# Designing a nanobody against a putative pterin-4-alpha-carbinolamine dehydratase

The target, a putative pterin-4-alpha-carbinolamine dehydratase from Gammaproteobacteria: MNTLINKQCRHYSEDESALNLSEIEQLREFTPEWQYNATENELVRVFHFSDFHQTIDFVNRLAEVVHVQDHHPQLHLSYNRCKVSFNTHTVRGITENDFICAARIDLLAA

The starting nanobody, numbered sequentially along its chain: QVQLVESGGGLVQVGGSLRLSCVVSGSISSGYLIGWYRQAPGKRREMVADIFGSGNTYYAGSVKGRFTISRDNAKKTSYLQMNNVKPEDTGVYYCRLLGQGLYWGQGTQVTVSS

In silico complex, binder last:
């Protein structure tokens, strides 16, 4: 069971620290299909679909989830895929918020 | 502790109708998502319909136009109205709630007979 989905996103202040690499790798065990891009400092997953209607349906369902958490990704869409990228701008890095949202979004794809 | 109990399953003739209910007990926030999923023998559990706290609904393509998801927040209940059922609708139907956590019901069997 993924314990991240039992958590809620929270506000971070600029004085707080982003997760270090060891913490990122530990949390990635709960979201194994999401990759950490160290160059862009982002948590990323590409989702694949049969057509644009399914891609847009996924994006609309994703929007409902991230709006409740008040933590939003960057999205890059093609007709049959959606790249979802998270980080926490306030701390210029990855936080637990990014993983909480990733875990919840994974439930939409299942 | 949140619990989900499905009811309303049973035998239904092809082309008929059936209404499933999912009663939520326990303390939950109003922003939760309720979904209905189904599993045929030997197949993976698949999404049938979602209803979000916003009221927006989404349906699998195979049931769009035939099934309707709704919720009654006062009764803490979700309904799945199944119309014009087909043999491929046979399976165990599960209610899923995503709120402060993820919760599943135990499921209710729907069998479509010809």
């Amino acid at each position: 069971m993924n314990t991240l989905i039992n958590k809620q996103c929270r506000h971070y202040s600029e004085d707080e620290s982003a997760l270090n690499l060891s913490e990122i790798e530990q949390l990635r065990e709960f979201t194994p299909e999401w990759q950490y891009n160290a160059t862009e400092n982002e948590l990323v997953r590409v989702f694949h679909f049969s057509d644009f209607h399914q891609t847009i349906d996924f994006v609309n369902r994703l929007a409902e989830v991230v709006h409740v958490q008040d933590h939003h990704p960057q999205l890059h869409l093609s007709y049959n895929r959606c790249k979802v990228s998270f980080n926490t701008h306030t701390v210029r890095g990855i936080t637990e918020n990014d993983f909480i949202c990733a875990a919840r979004i994974d439930l939409l794809a299942a | 502790q949140v619990q989900l109990v499905e009811s309303g399953g049973g035998l239904v003739q092809v082309g008929g109708s059936l209404r499933l209910s999912c009663v939520v007990s326990g303390s939950i926030s109003s922003g939760y998502l309720i979904g209905w999923y189904r599993q045929a023998p030997g197949k993976r559990r698949e999404m049938v319909a979602d209803i979000f706290g916003s009221g927006n609904t989404y349906y699998a393509g195979s049931v769009k136009g035939r099934f309707t998801i709704s919720r009654d927040n006062a009764k803490k209940t979700s309904y799945l109205q199944m119309n014009n059922v087909k043999p491929e609708d046979t399976g165990v139907y599960y209610c899923r709630l995503l709120g402060q956590g993820l919760y599943w019901g135990q499921g209710t069997q729907v069998t479509v007979s010809s």

All structures and outcomes described here are predictions from a structural model, unverified by experiment.

## 1. D50L/Y58K

In the binder's CDR2, Asp50 forms a salt bridge with target Arg61, and Tyr58 rests against target Asn60 and Arg61. Is D50L/Y58K predicted to bind better, worse or the same as the template, the best design so far?

Far worse, and the starting design remains the template. The model cannot place the variant with confidence. Leucine cannot form the salt bridge, and lysine probably brings unwelcome positive charge near the target's arginine.

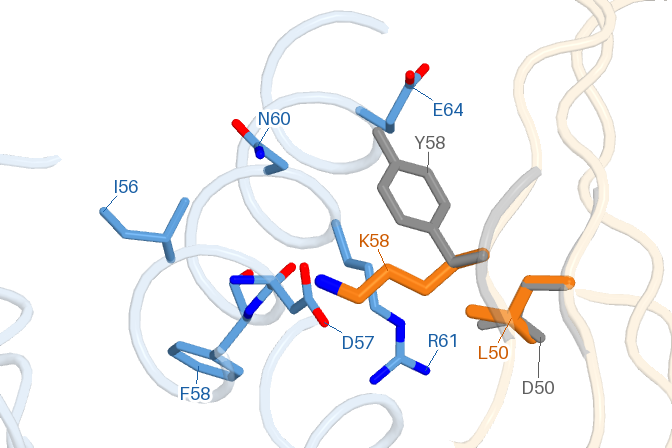
D50L/Y58K laid onto the template's pose, with old side chains in gray, new ones in orange, and target residues including Asn60, Arg61 and Glu64 in blue. These views use one predicted model apiece and draw its polar contacts as dashes; the text counts only contacts that most of the models share.

## 2. F52R/N56M

Also in CDR2, binder Phe52 packs against target Arg61 and Glu64, while binder Asn56 hydrogen-bonds to that glutamate. What does F52R/N56M do to predicted binding?

It impairs it severely, and the template stays. No reliable pose emerges. Arginine could pair with Glu64 but may be repelled by Arg61, and methionine is a poor substitute for a hydrogen-bonding amide.

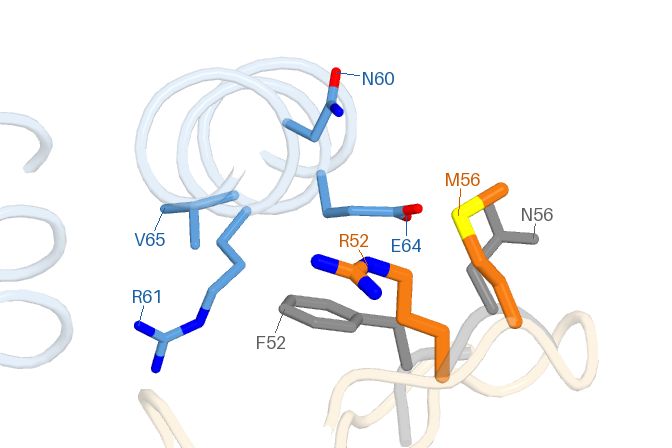
F52R/N56M overlaid on the template's pose, near target Arg61 and Glu64.

## 3. Y58W/G99R

Binder Tyr58 lies against target Asn60 and Arg61, and Gly99 in CDR3 makes a backbone hydrogen bond to target Arg104. Is Y58W/G99R expected to bind more tightly or more loosely than the template?

Much more loosely, so it is set aside. Its position on the target is uncertain. Tryptophan may be too broad for the site, or the new arginine may be repelled by Arg104.

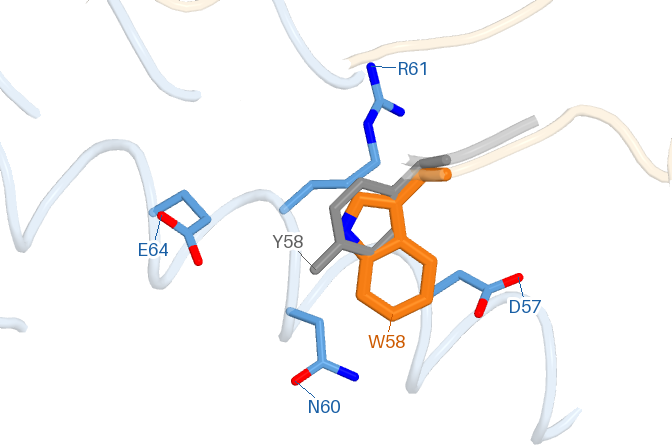
Y58W with target Asp57, Asn60, Arg61 and Glu64.

## 4. D50W/F52Q

Binder Asp50 and Phe52 both meet target Arg61, one through charge and the other through packing. Will the modelled target be bound less tightly after D50W/F52Q?

Yes, far less tightly, and neither mutation is kept. The model finds no convincing arrangement. Losing both the counter-charge and the neighboring ring probably leaves Arg61 without a suitable partner.

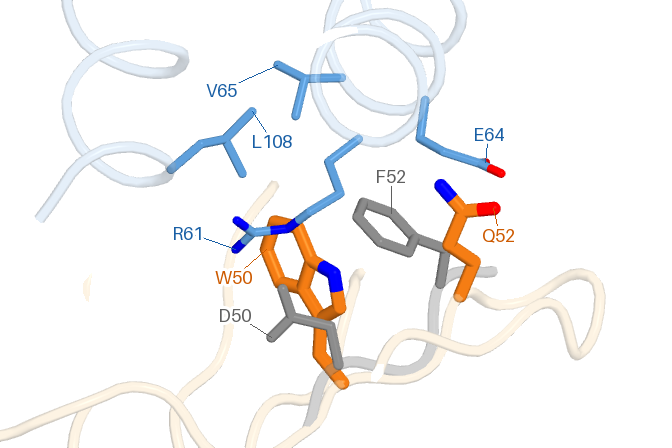
D50W/F52Q superimposed on the template's pose, beside target Arg61, Glu64, Val65 and Leu108.

## 5. D50E/G99L/G101S

Binder Asp50 pairs with target Arg61. In CDR3, Gly99 bonds to target Arg104 through its backbone, and Gly101 grazes target Ile5 and Asn6. Does D50E/G99L/G101S enhance predicted binding?

No, it is about the same, and the template is unchanged. Glu50 keeps the salt bridge, suggesting that a longer acid fits. Binder Ser101 is as peripheral as the glycine, Leu99 only brushes Arg104, and binder Leu102 loses its packing on target Leu107.

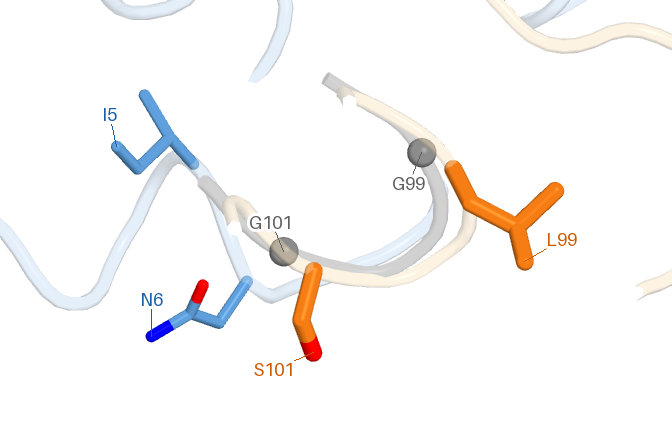
G99L/G101S with target Ile5 and Asn6.

## 6. F52A/Y58N/Q100P

The binder's Phe52 and Tyr58 rings cover target Asn60, Arg61 and Glu64 between them. Its CDR3 residue Gln100 skims target Ile5 through Gln8, and Arg104. Does F52A/Y58N/Q100P lose predicted affinity?

Yes, a great deal, and it is dropped. No dependable pose is found. Removing both rings strips away much of CDR2's packing surface, and proline may also distort CDR3.

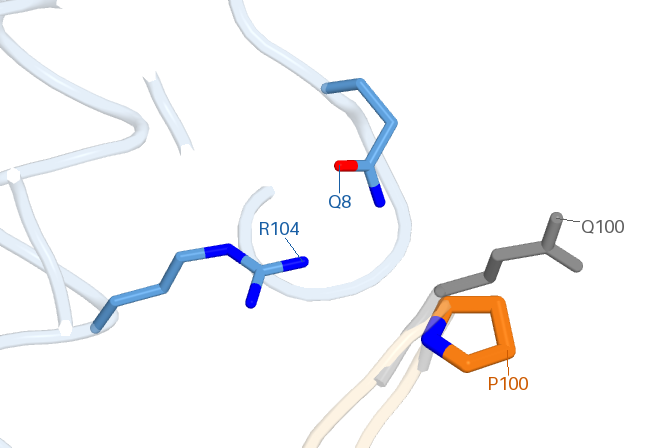
Q100P placed on the template's pose, near target Gln8 and Arg104.

## 7. G31Y/F52L/Y58F

Gly31 in the binder's CDR1 hardly reaches target Val68. Binder Phe52 packs on target Arg61 and Glu64, and Tyr58 on Asn60 and Arg61. Does G31Y/F52L/Y58F come out better, worse or the same in predicted binding?

About the same, so the template stands, although the variant's pose shifts. Binder Tyr31 packs on target His67 and Val68, Leu52 on Glu64, and Phe58 on Asp57, Asn60 and Arg61. Binder Leu98 gains contact with target Val65.

Target Glu64 trades its hydrogen bonds with binder Ser54 and Asn56 for bonds to the backbone of Tyr32 and Gly53. The gains and losses seem to cancel.

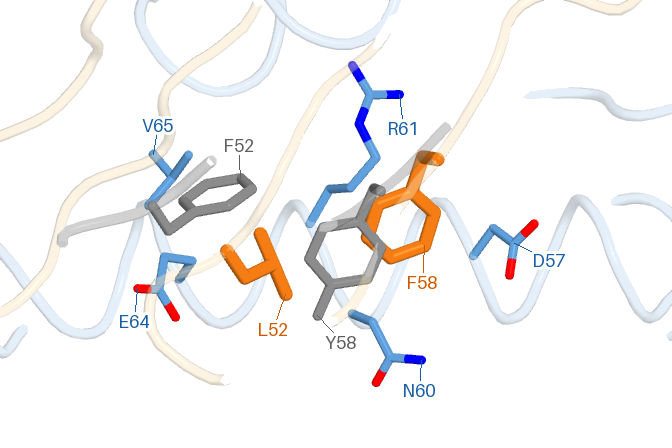
F52L/Y58F with target Asp57, Asn60, Arg61, Glu64 and Val65.

## 8. D50K/Q100N

Binder Asp50 balances the charge of target Arg61, while Gln100 lightly touches the target's N-terminal segment and Arg104. How does D50K/Q100N affect computed binding?

It weakens it greatly, and the template remains. The variant has no trustworthy pose. Charge reversal is the likelier culprit, since it turns attraction to Arg61 into repulsion, though the shorter amide at position 100 is not tested separately.

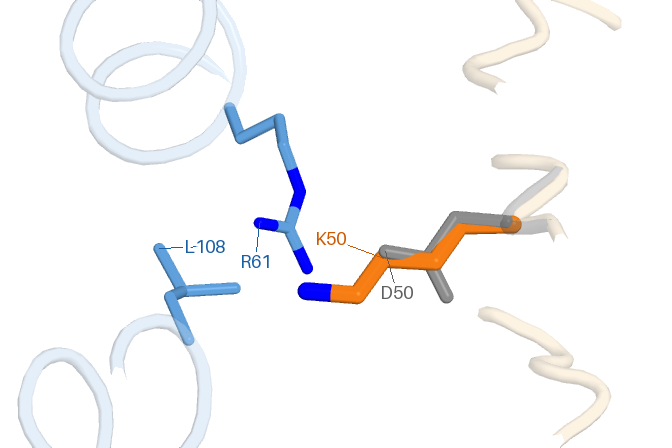
D50K laid onto the template's pose, beside target Arg61 and Leu108.

## 9. D50E/F52L/L102R

Binder Asp50 and Phe52 engage target Arg61, and Leu102 in CDR3 sits against target Ile5 and Leu107. Is the predicted grip of D50E/F52L/L102R tighter or looser than the template's?

Far looser, and it goes no further. Its placement is unresolved. D50E and F52L have each appeared in a variant that matched the template, so suspicion falls on a long, positive side chain beside hydrophobic target residues, or on the combination.

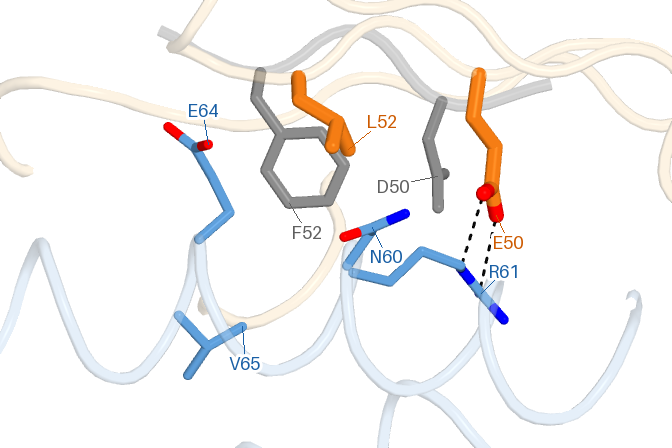
D50E/F52L with target Asn60, Arg61, Glu64 and Val65.

## 10. D50S/R96G/L102R

Binder Asp50 pairs with target Arg61. In CDR3, Arg96 hydrogen-bonds to the backbone of target Leu107, and Leu102 packs on Ile5 and Leu107. Is the target expected to be held less tightly after D50S/R96G/L102R?

Yes, less tightly, so the template is retained. The model settles on no clear pose. Serine cannot make the salt bridge and glycine has no side chain to reach Leu107, so two polar anchors probably disappear together.

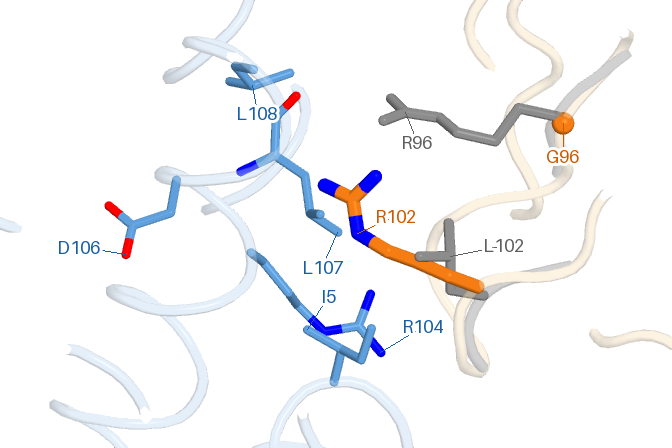
R96G/L102R overlaid on the template's pose, near target Ile5, Arg104 and Leu107.

## 11. F52L/R96K/G101P

Binder Phe52 leans on target Arg61 and Glu64, Arg96 bonds to the backbone of target Leu107, and Gly101 just reaches target Ile5 and Asn6. Does F52L/R96K/G101P improve modelled binding?

No, it reduces it sharply and is discarded. There is no well-defined pose to inspect. Lysine keeps the charge but lacks arginine's reach and hydrogen-bonding geometry, while proline may forbid a bend that glycine allows.

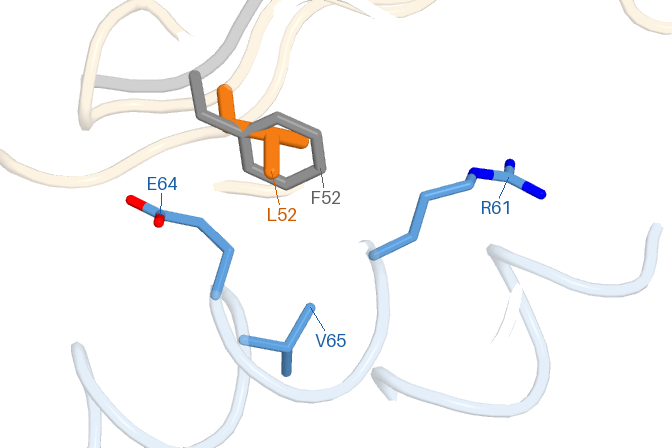
F52L with target Arg61, Glu64 and Val65.

## 12. D50N/R96V/G99L

Binder Asp50, Arg96 and Gly99 make polar links to target Arg61, Leu107 and Arg104, respectively. Does D50N/R96V/G99L give up predicted affinity?

Yes, affinity falls, and the template stays. The binding geometry is uncertain. Asparagine has aspartate's shape without its charge, and valine's side chain cannot hydrogen-bond. Either seems a likelier cause than G99L, which was tolerated in trial 5.

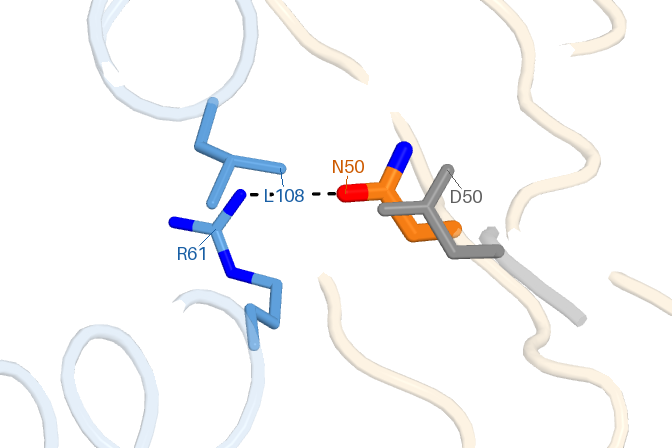
D50N with target Arg61 and Leu108.

## 13. Y58H/G99A

Binder Tyr58 packs on target Asn60 and Arg61, and the backbone of Gly99 bonds to target Arg104. Should Y58H/G99A bind better, worse or the same, according to the model?

Worse, and it is not carried forward. The pose is unreliable. Histidine's smaller, more polar ring may cover this patch less well. Glycine itself seems dispensable at position 99, given trial 5, though alanine could still contribute to the loss.

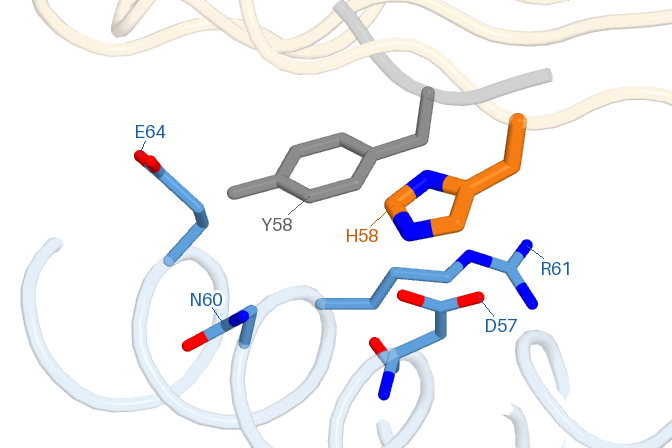
Y58H with target Asp57, Asn60, Arg61 and Glu64.

## 14. D50E/L102D

Binder Asp50 forms the salt bridge to target Arg61, and Leu102 rests on target Ile5 and Leu107. What does D50E/L102D do to expected binding?

It enhances it, and this variant becomes the template. Glu50 preserves the salt bridge, while Asp102 packs on Leu107 but no longer on Ile5. These contacts do not explain the gain. Added negative charge may suit a target surface bearing Arg61 and Arg104, which would also fit the losses with L102R, but neither mutation is tested alone.

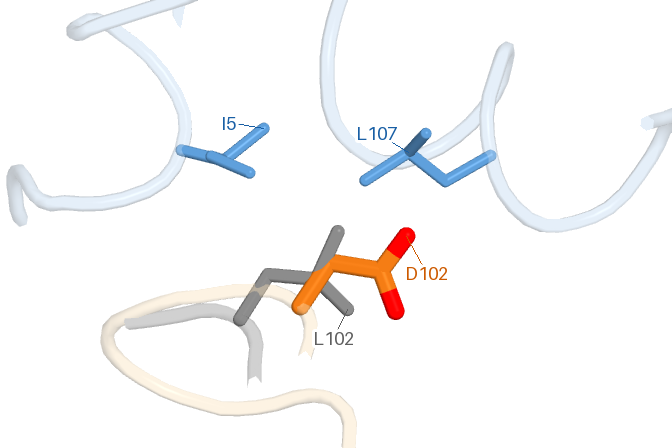
L102D with target Ile5 and Leu107.

## 15. Y58G/L98N

In the new template, binder Tyr58 packs on target Asn60, Arg61 and Glu64 and hydrogen-bonds to the last of these. Leu98 in CDR3 contacts target Leu107. Is Y58G/L98N predicted to bind more tightly or more loosely?

Much more loosely, so the D50E/L102D template stays. No credible pose results. Glycine removes the entire ring, and asparagine offers little hydrophobic surface to Leu107, both plausible costs.

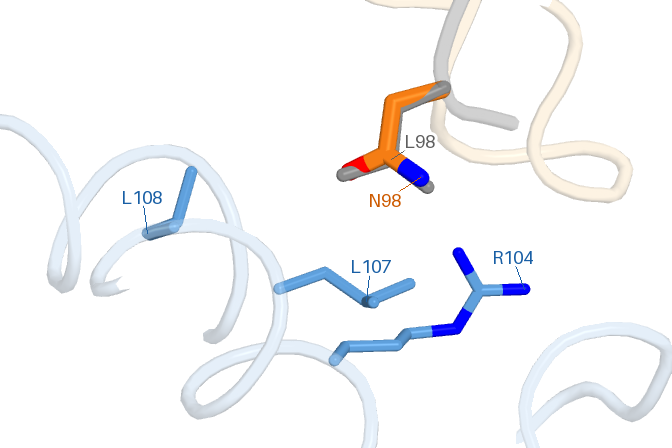
L98N superimposed on the template's pose, near target Arg104, Leu107 and Leu108.

## 16. Y58F/L98T/G99L

Binder Tyr58 lies on target Asn60, Arg61 and Glu64, with a hydrogen bond to Glu64. Leu98 packs on target Leu107, and Gly99 bonds to target Arg104. Will the target be bound less tightly in the model after Y58F/L98T/G99L?

No, more tightly, and all three mutations join the template. Phe58 still packs on Asn60 and Arg61, so the hydroxyl appears dispensable. Thr98 makes only glancing contact with Leu107. Leu99 keeps the backbone bond and now packs on target Val65, Arg104 and Leu107.

That added packing plausibly drives the gain. Leu99 made no such contacts in trial 5, so it may need the room left by the smaller Thr98, or another of the accompanying changes.

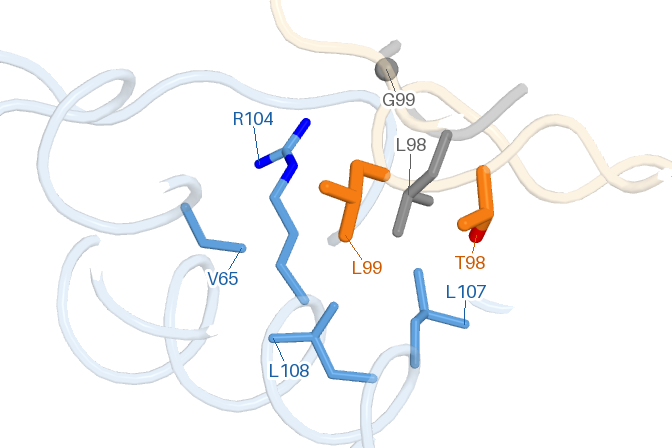
L98T/G99L with target Val65, Arg104, Leu107 and Leu108.

## 17. N56A/F58E/L99W

Binder Asn56 packs on and hydrogen-bonds to target Glu64, Phe58 covers target Asn60 and Arg61, and Leu99 nestles among target Val65, Arg104 and Leu107. Does N56A/F58E/L99W strengthen predicted binding?

No, it weakens it drastically, and the template holds. The variant cannot be positioned reliably. Alanine forfeits a hydrogen bond, glutamate puts charge near the target's acidic Asp57 and Glu64, and tryptophan may overfill the space that leucine occupies.

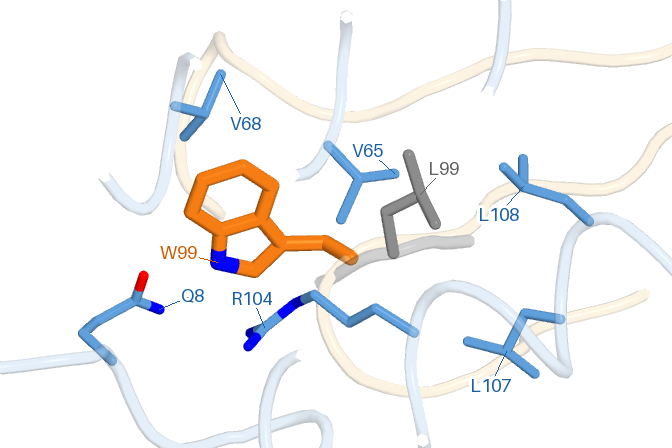
L99W placed on the template's pose, among target Val65, Val68, Arg104 and Leu107.

## 18. R96V/L99K/Q100Y

Binder Arg96 bonds to the backbone of target Leu107, Leu99 packs on target Val65, Arg104 and Leu107, and Gln100 now hydrogen-bonds to target Gln8. Does R96V/L99K/Q100Y lose computed affinity?

Yes, by a wide margin, and the template is kept. No firm pose emerges. Valine gives up the bond to Leu107, lysine likely sits poorly between hydrophobic residues and an arginine, and tyrosine may not reproduce the bond to Gln8.

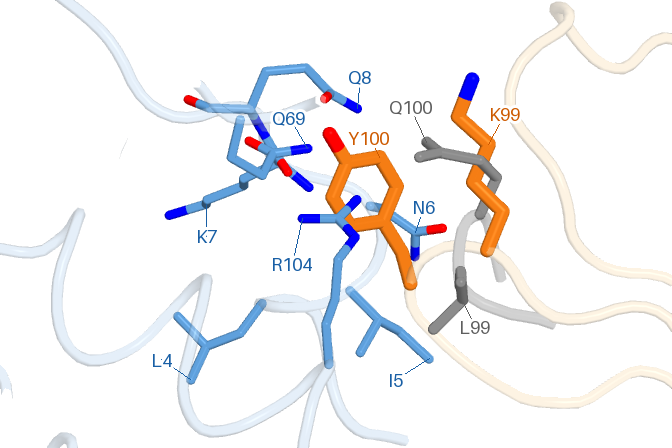
L99K/Q100Y laid onto the template's pose, near target Ile5, Gln8, Gln69 and Arg104.

## What this target wants from a binder

The best design comes from trial 16 and carries D50E/Y58F/L98T/G99L/L102D: QVQLVESGGGLVQVGGSLRLSCVVSGSISSGYLIGWYRQAPGKRREMVAEIFGSGNTFYAGSVKGRFTISRDNAKKTSYLQMNNVKPEDTGVYYCRLTLQGDYWGQGTQVTVSS

It is predicted to bind far better than the starting nanobody, with moderate confidence in the modelled interface.

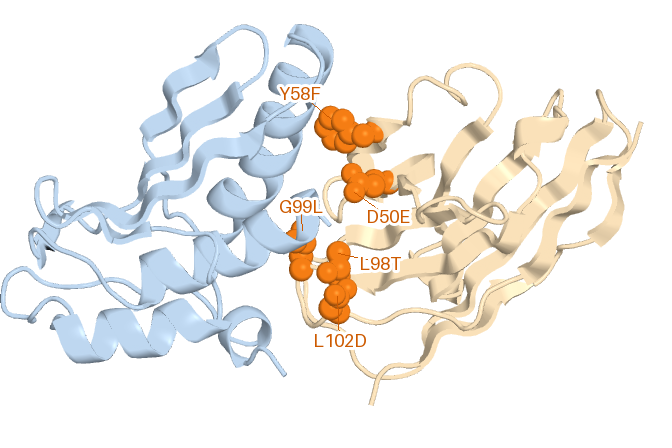
The final complex, with the target in pale blue, the binder in pale orange and side chains that differ from the start as orange spheres.

Every trial changes several residues at once, so the preferences at individual positions are inferences.

In CDR2, which faces the target helix bearing Asn60, Arg61 and Glu64, the predictions favor an acid at binder position 50 to pair with Arg61. They favor phenylalanine at 52, packing on target Arg61, Glu64 and Leu108, and phenylalanine or tyrosine at 58. Leucine at 52 is tolerated only in a shifted pose. Binder Ser54 and Asn56 supply small, polar partners for target Glu64.

In CDR3, the predictions favor Arg96 for its bond to the backbone of target Leu107, and Gln100 for its bond to target Gln8. Leucine at 99, alongside threonine at 98, fills the patch formed by target Val65, Arg104 and Leu107. Aspartate is favored at 102, for reasons that remain unclear.

The predictions argue against removing the negative charge at binder position 50, replacing Arg96, or putting small, polar or oversized side chains at 52 and 58. They also disfavor proline at 100 or 101, tryptophan at 99, and positive charge at 99 or 102.